The target is a bacterial HicA family toxin of a type II toxin-antitoxin system.

Target sequence: MTKSEKKNQRIRRNPQNIKFSDFVSWLEDNGFTLDRVQGSHYIFVHPRIETPVNAQKKKDGTAKAYQIKQAIKIIDGDL

Starting minibinder sequence: MDDRDFRRALREVIRFYDRHGVLDAAFIERQVRRQYRPEHYAGMSEDDRENARWQLRLTAREAIARDERRRAQ

Co-folded model of the target and the binder:
């Protein structure tokens, strides 16, 4: 199992306490690229997935679990 | 977030844009409150509610932009 596959499995099993950098790396692994930054919001887009991903870094350096859960649904075609 | 709640709210936001030509922040906030099932909305923190509003605006904007590109072809 590759590093990327292990990261994907970890994030999907438990989206709590994921480092923001790991969330961004995982989005990039899934074909998303940073489109723009608006305030604290990092907005990622994909050439074939219509729904953008909103990402924010918490003070403790982790991503918001709600946003990770949304991203999983977006990638899986559920949102 | 319930996919059906989000889709109901998104439909209303796009409908409002079709009629008025704007993605209005106050209208979007109302749709998070009104289109989400009460039990789902009650379980959302204010941060979750803000995320829903942001996601609605972003998704609607992309859908509108995509539709405009298709019409230009």
């Amino acid at each position: 199992m590759t590093k990327s596959e292990k990261k994907n499995q970890r994030i999907r099993r438990n989206p709590q306490n994921i480092k923001f950098s790991d969330f961004v790396s995982w989005l990039e692994d899934n074909g998303f690229t940073l489109d723009r930054v608006q305030g604290s919001h990092y907005i990622f887009v994909h050439p074939r997935i219509e729904t953008p991903v909103n990402a924010q870094k918490k003070k403790d350096g982790t991503a918001k679990a709600y946003q990770i859960k949304q991203a999983i649904k977006i990638i899986d075609g559920d949102l | 977030m319930d996919d059906r709640d989000f889709r109901r709210a998104l439909r209303e936001v796009i409908r409002f844009y079709d009629r008025h030509g704007v993605l209005d922040a106050a209208f979007i906030e109302r749709q998070v409150r009104r289109q989400y099932r009460p039990e789902h909305y009650a379980g959302m923190s204010e941060d979750d509610r803000e995320n829903a509003r942001w996601q609605l605006r972003l998704t609607a904007r992309e859908a509108i932009a995509r539709d405009e590109r298709r019409r230009a072809q």

All structures and binding outcomes described here are computed rather than measured.

## Design 1

Three replacements are made to the starting binder, the first parent sequence: D3E+A52Y+L58F. The predicted outcome is a large decline in binding. In the parent, D3 on helix 1 lies against target D78, while on helix 4, A52 grazes target Y66 and L58 rests on target I43 and N54. The variant cannot be placed reliably. The new aromatic rings may crowd the interface, but no replacement is tested alone.

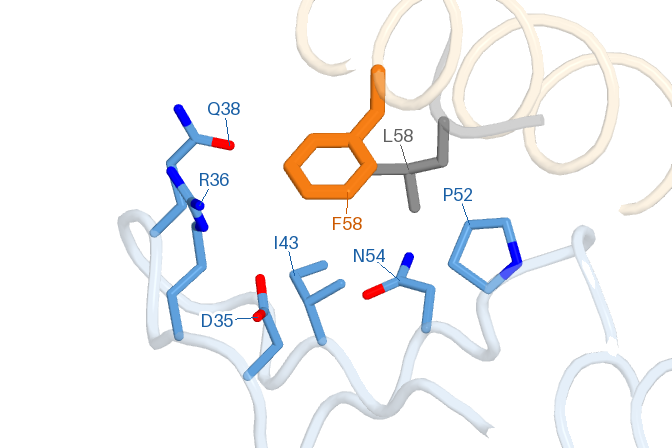
L58F is shown near target I43, P52 and N54, with the old side chain gray, the new one orange and target residues blue. Here and below, any dashes link polar atoms that lie close in one sampled model; the description keeps to bonds found in a majority of the models.

## Design 2

With D48E applied, binding is predicted to be reduced. Binder D48, on helix 4, sits against target Y66. Glutamate keeps the charge and adds one methylene group, but without a dependable model of the complex, the contacts do not explain the decline.

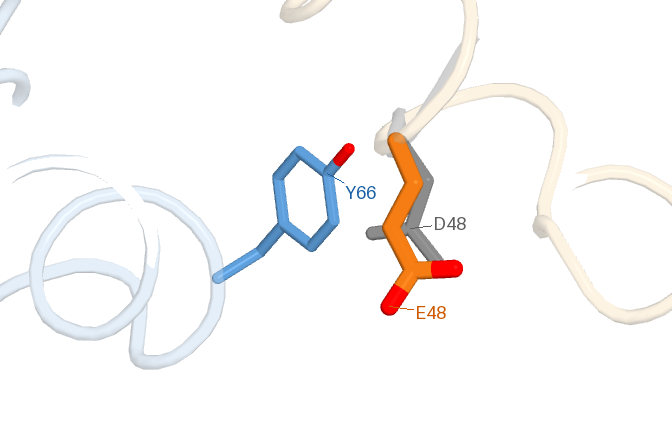
D48E is shown beside target Y66.

## Design 3

The W54F+A63I+R66K variant is expected to bind worse. In the parent, W54 contacts target Q38 and hydrogen-bonds to target H41, A63 has no steady partner, and R66 forms a salt bridge with target E50. Phenylalanine cannot make that hydrogen bond, and lysine has less reach than arginine. Either could matter, but the variant's placement is uncertain and the effects cannot be separated.

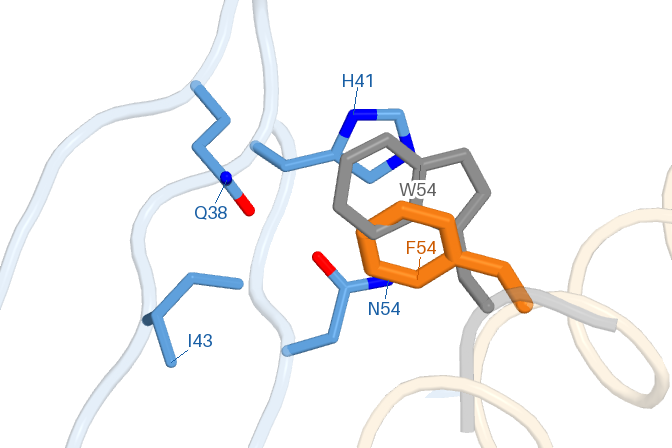
W54F is shown among target Q38, H41, I43 and N54.

## Design 4

The binder receives D3Q+W54F+A63I. The predicted outcome for binding is an improvement, and this design becomes the parent sequence. D3 holds a negative charge near target D78, whereas neutral Q3 hydrogen-bonds to the backbone of target G77, pairs backbone to backbone with D78, and lies against D78 and L79. F54 gives up the hydrogen bond to target H41 but rests on H41 and N54, and I63 reaches target E50. Binder L58 and T59 both gain contact with target P52, while L58 leaves N54.

Relief of charge repulsion is a plausible contributor. However, design 3 differs from this one at both positions 3 and 66, so D3Q is not isolated.

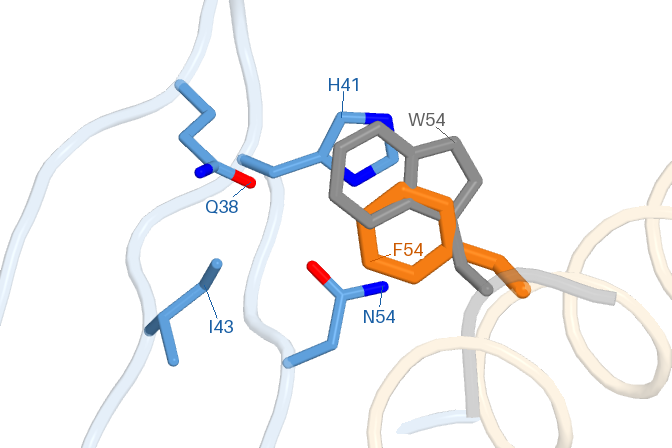
W54F is shown with target Q38, H41, I43 and N54.

## Design 5

With T59I applied, modelled binding is greatly reduced. Binder T59, on helix 4, fits against target loop residues T51 and P52. Isoleucine removes the hydroxyl and adds bulk, which this site may not accommodate, although no reliable bound arrangement is available to confirm it.

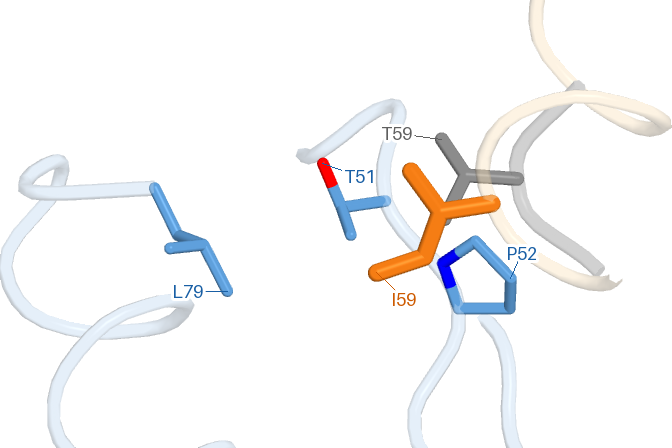
T59I is shown near target T51, P52 and L79.

## Design 6

The R66E variant is predicted to bind much worse. Binder R66 only brushes target E50 in this parent, and the variant has no well-defined position on the target. Reversing the charge probably creates repulsion with E50, so even a marginal contact may restrict what a position accepts.

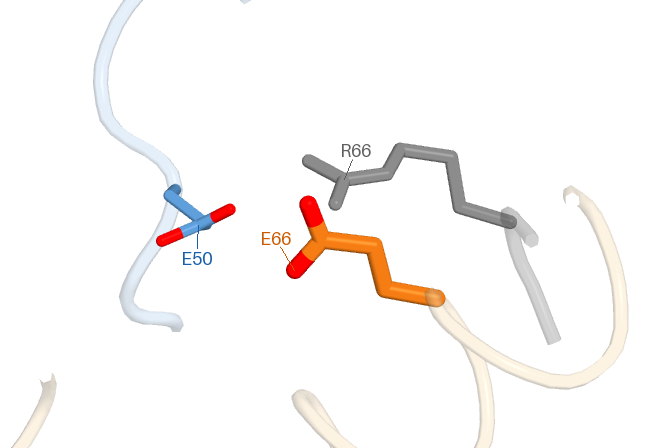
R66E is shown near target E50, with the variant laid onto the parent's pose.

## Design 7

A single replacement is made to the binder: F6I. The computed outcome is essentially no change in binding, and the parent keeps F6. Both side chains reach from helix 1 to target L79, suggesting that this hydrophobic contact does not require an aromatic ring.

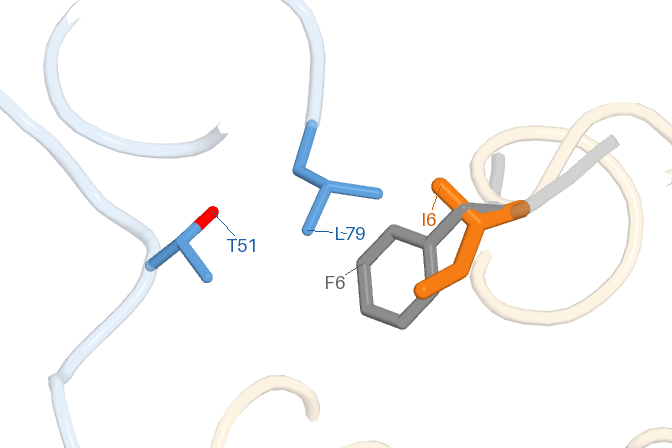
F6I is shown beside target T51 and L79.

## Design 8

With D2R+Y36F+Q55L applied, predicted binding is sharply reduced. In the parent, D2 barely reaches target D78, loop residue Y36 hydrogen-bonds to target Y66, and Q55 on helix 4 hydrogen-bonds to the backbone of target P52. Phenylalanine and leucine lack the polar groups for these side-chain bonds. Their loss is a possible cause, but the replacements come together and yield no trustworthy complex.

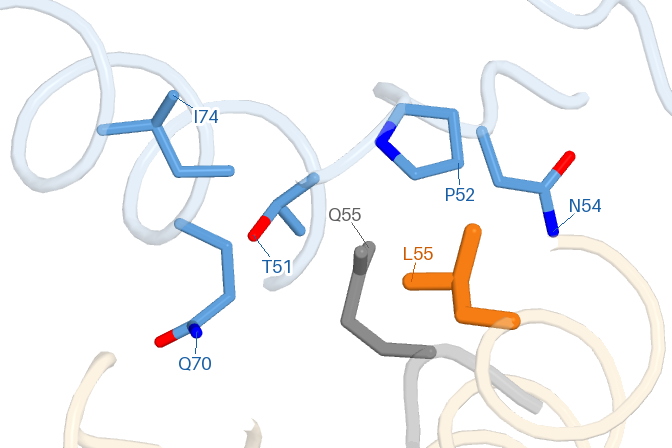
Q55L is shown among target T51, P52, N54, Q70 and I74.

## Design 9

The F6I+Y36Q+M44S variant is expected to bind far worse. I6 retains the contact with target L79. In the binder's loops, Q36 loses the hydrogen bond to target Y66, and S44 loses methionine's faint contact with the same residue. Because F6I alone is tolerated, the loop replacements are the likelier cause, either through Y66 or through the binder's own fold.

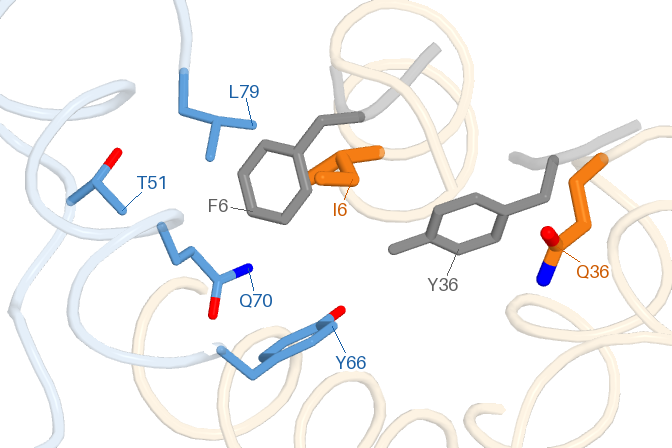
F6I and Y36Q are shown with target T51, Y66, Q70 and L79.

## Design 10

One replacement is made on helix 4: E62H. The predicted outcome is a large improvement in binding, and this design becomes the parent sequence. Binder E62 contacts target P52 and forms a salt bridge with R36, but also lies near the target's acidic D35. H62 keeps only the P52 contact. Removing the repulsion from D35 appears to outweigh the lost salt bridge, and a mostly neutral ring may also suit the proline surface.

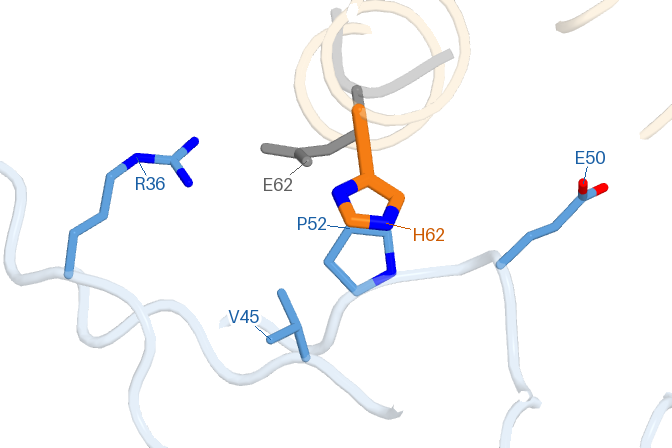
E62H is shown among target R36, V45, E50 and P52.

## Design 11

With R66K applied, binding is predicted to be maintained, and the parent keeps R66. Arginine forms a salt bridge with target E50 in this parent, whereas lysine finds no steady partner. The bridge therefore seems dispensable here, at least while the position stays positively charged.

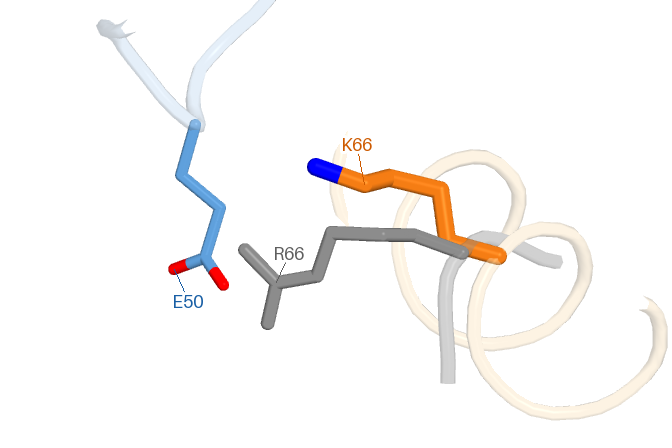
R66K is shown beside target E50.

## Design 12

The R7N variant is computed to bind much worse. Binder R7, on helix 1, forms a salt bridge with target E50 and a hydrogen bond to the backbone of target L79. The shorter, neutral N7 only skims target D78 and L79. Hydrogen bonds from binder Q3 to target G77 and from binder Y36 to target Y66 also disappear, and new contacts between binder H62 and target E50 apparently do not compensate. Arginine's length and charge probably help to anchor helix 1.

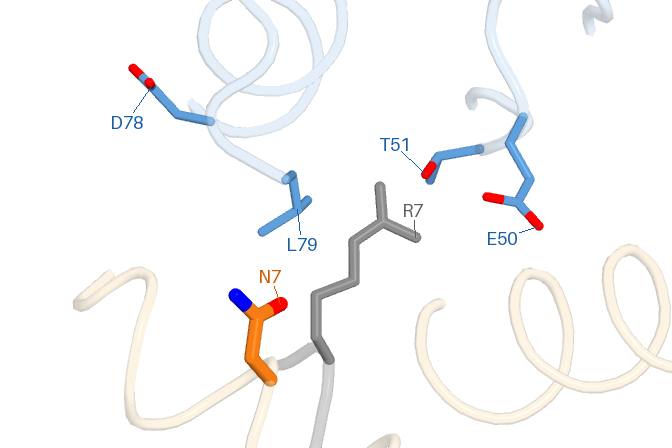
R7N is shown with target E50, T51, D78 and L79.

## Design 13

The binder receives H62W. The modelled outcome is a large decline in binding. Tryptophan keeps histidine's contact with target P52 and extends to target D35 and V45. The added contacts do not account for the decline, although the larger ring may fit poorly beside the charged D35.

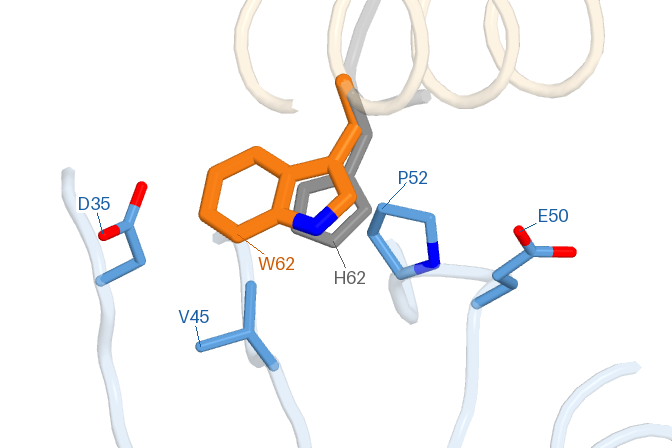
H62W is shown among target D35, V45, E50 and P52.

## Design 14

With H62D applied, binding is expected to be reduced. Aspartate makes a salt bridge with target R36 but gives up histidine's contact with target P52. Both acidic residues tried at binder position 62 thus pair with R36 and fare worse than histidine, which suggests that uncharged packing of moderate size is worth more here than the ion pair.

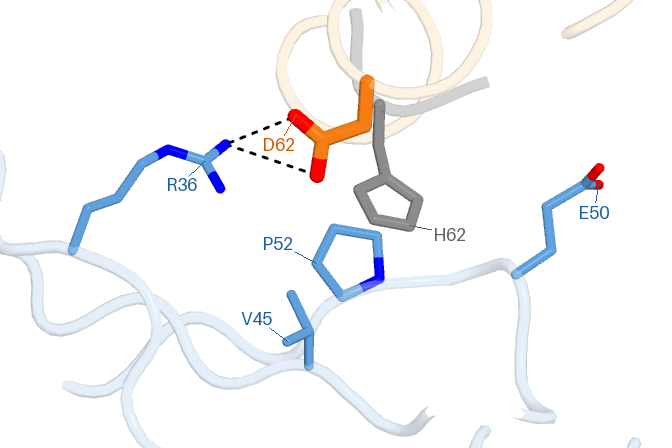
H62D is shown among target R36, V45, E50 and P52.

## Design 15

The D48E variant of the current parent is predicted to bind better, and it becomes the parent sequence. E48 lies against target Y66 as D48 does, but its surroundings change. Binder D47 gains backbone and side-chain hydrogen bonds with Y66, and binder N51 gains one with target N54, while binder Y36 loses its bond to Y66.

The longer side chain may let this end of helix 4 settle more favorably. The same replacement is unfavorable in design 2, so its benefit appears to depend on the replacements adopted since.

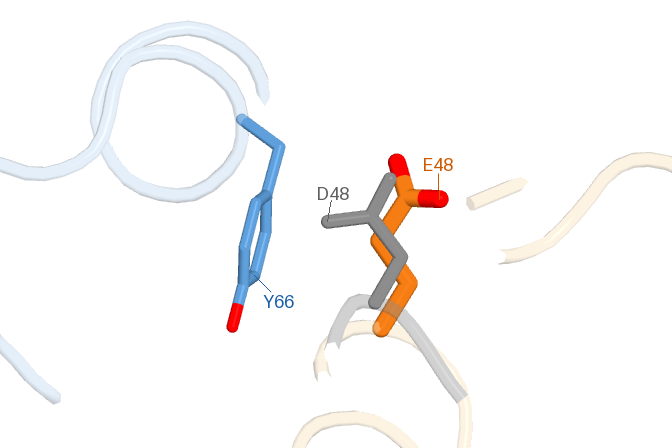
D48E is shown next to target Y66.

## Design 16

Three replacements are made to the binder: Q3D+F27E+R61Q. The predicted outcome for binding is a large decline. D3 loses glutamine's contact with target D78, and E27 on helix 2 brings a negative charge near target E50. Q61 removes a positive charge near target R36 but makes little contact. Binder F6 also leaves target L79, binder F54 leaves target Q38, and binder D47 loses its backbone bond with target Y66. The added acids plausibly outweigh any relief at position 61, though neither is isolated.

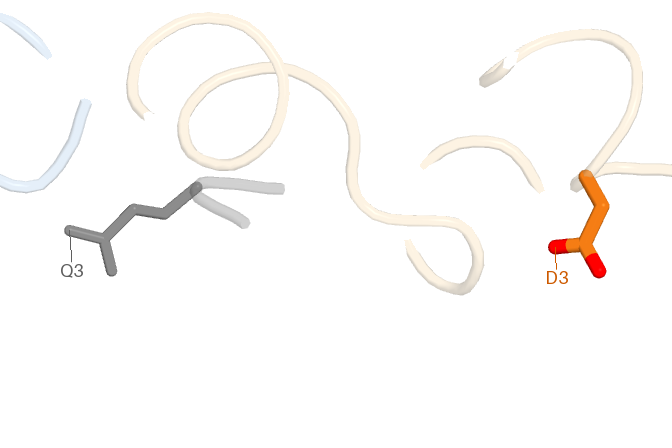
Q3D is shown with the old binder laid onto the new pose and no target residue close enough to draw.

## Design 17

With Q3H+H62M+I63N applied, computed binding is greatly reduced. H3 keeps the contact with target D78 and adds L79, and M62 covers target V45 and P52 as H62 does in this parent. N63 scarcely reaches target E50, against which isoleucine rests. This is the clearest lost contact, but the result cannot be assigned to I63N alone.

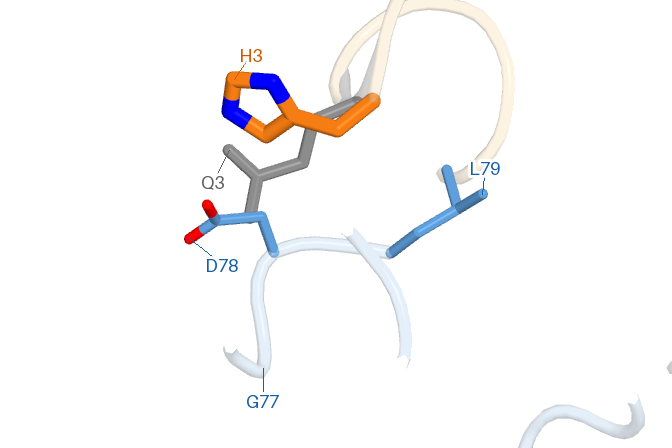
Q3H is shown beside target G77, D78 and L79.

## Design 18

The H40E variant is expected to bind about equally well and is not carried forward. Binder position 40, on helix 3, makes no steady target contact with either side chain, which probably explains its tolerance. Binder R61 is no longer close to target R36, without evident benefit.

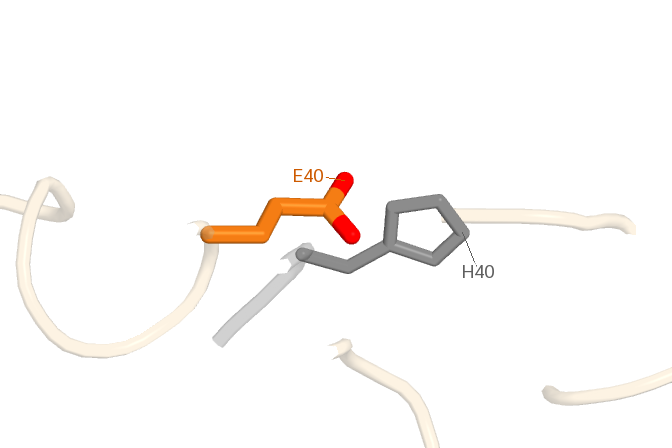
H40E is shown with no target residue close enough to draw.

## Design 19

One replacement is made to the parent sequence, which now carries E48: R66K. The predicted outcome is no appreciable change in binding, and R66 is retained. As in design 11, lysine loses the salt bridge with target E50. The like-charge pairing of binder R61 and target R36 also disappears.

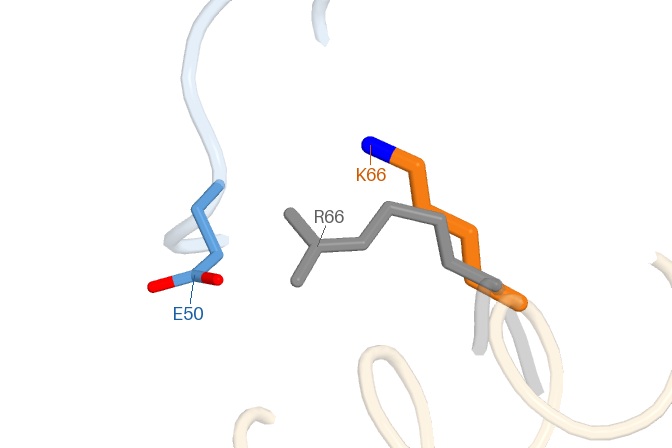
R66K is shown near target E50.

## Best design and target preferences

Design 15 is the best overall. It carries D3Q+D48E+W54F+E62H+A63I and is predicted to bind far better than the starting binder, with a confidently modelled interface.

Final sequence: MDQRDFRRALREVIRFYDRHGVLDAAFIERQVRRQYRPEHYAGMSEDERENARFQLRLTARHIIARDERRRAQ

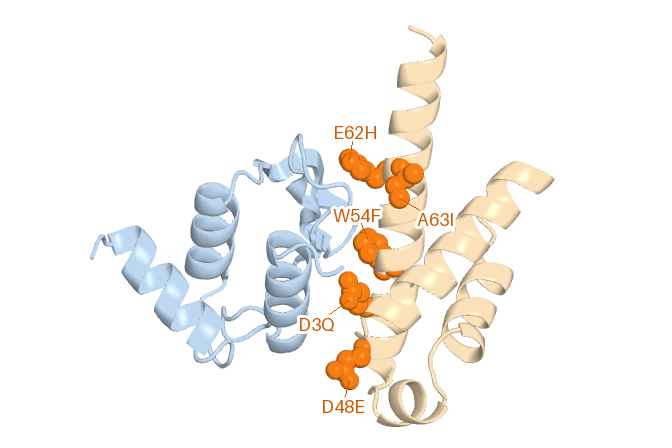
The whole final complex is shown with the target pale blue, the binder pale orange and the side chains that differ from the start as orange spheres.

The predictions favor an interface carried by binder helix 4. At one end, acidic D47 pairs with target K64 and joins E48 against target Y66, although glutamate at 48 helps only in the later background. The amides of N51 and Q55 supply hydrogen bonds to target N54, Q67, Q70 and the P52 backbone. Hydrophobic F54 and L58 cover the target strands around I43, and small T59 fits target T51 and P52. Further along, histidine is the best residue tried at 62, I63 rests on target E50, and position 66 accepts arginine or lysine. On helix 1, the predictions favor neutral Q3 near target D78, a hydrophobic residue at 6 against target L79, and arginine at 7, although R7 is not among the final model's contacts.

They disfavor acidic side chains at 62 and 66, tryptophan at 62, isoleucine at 59 and asparagine at 7. Less directly, the combined replacements argue against acids at 3 and 27, added aromatic bulk at 52 and 58, and replacing Y36, Q55 or I63.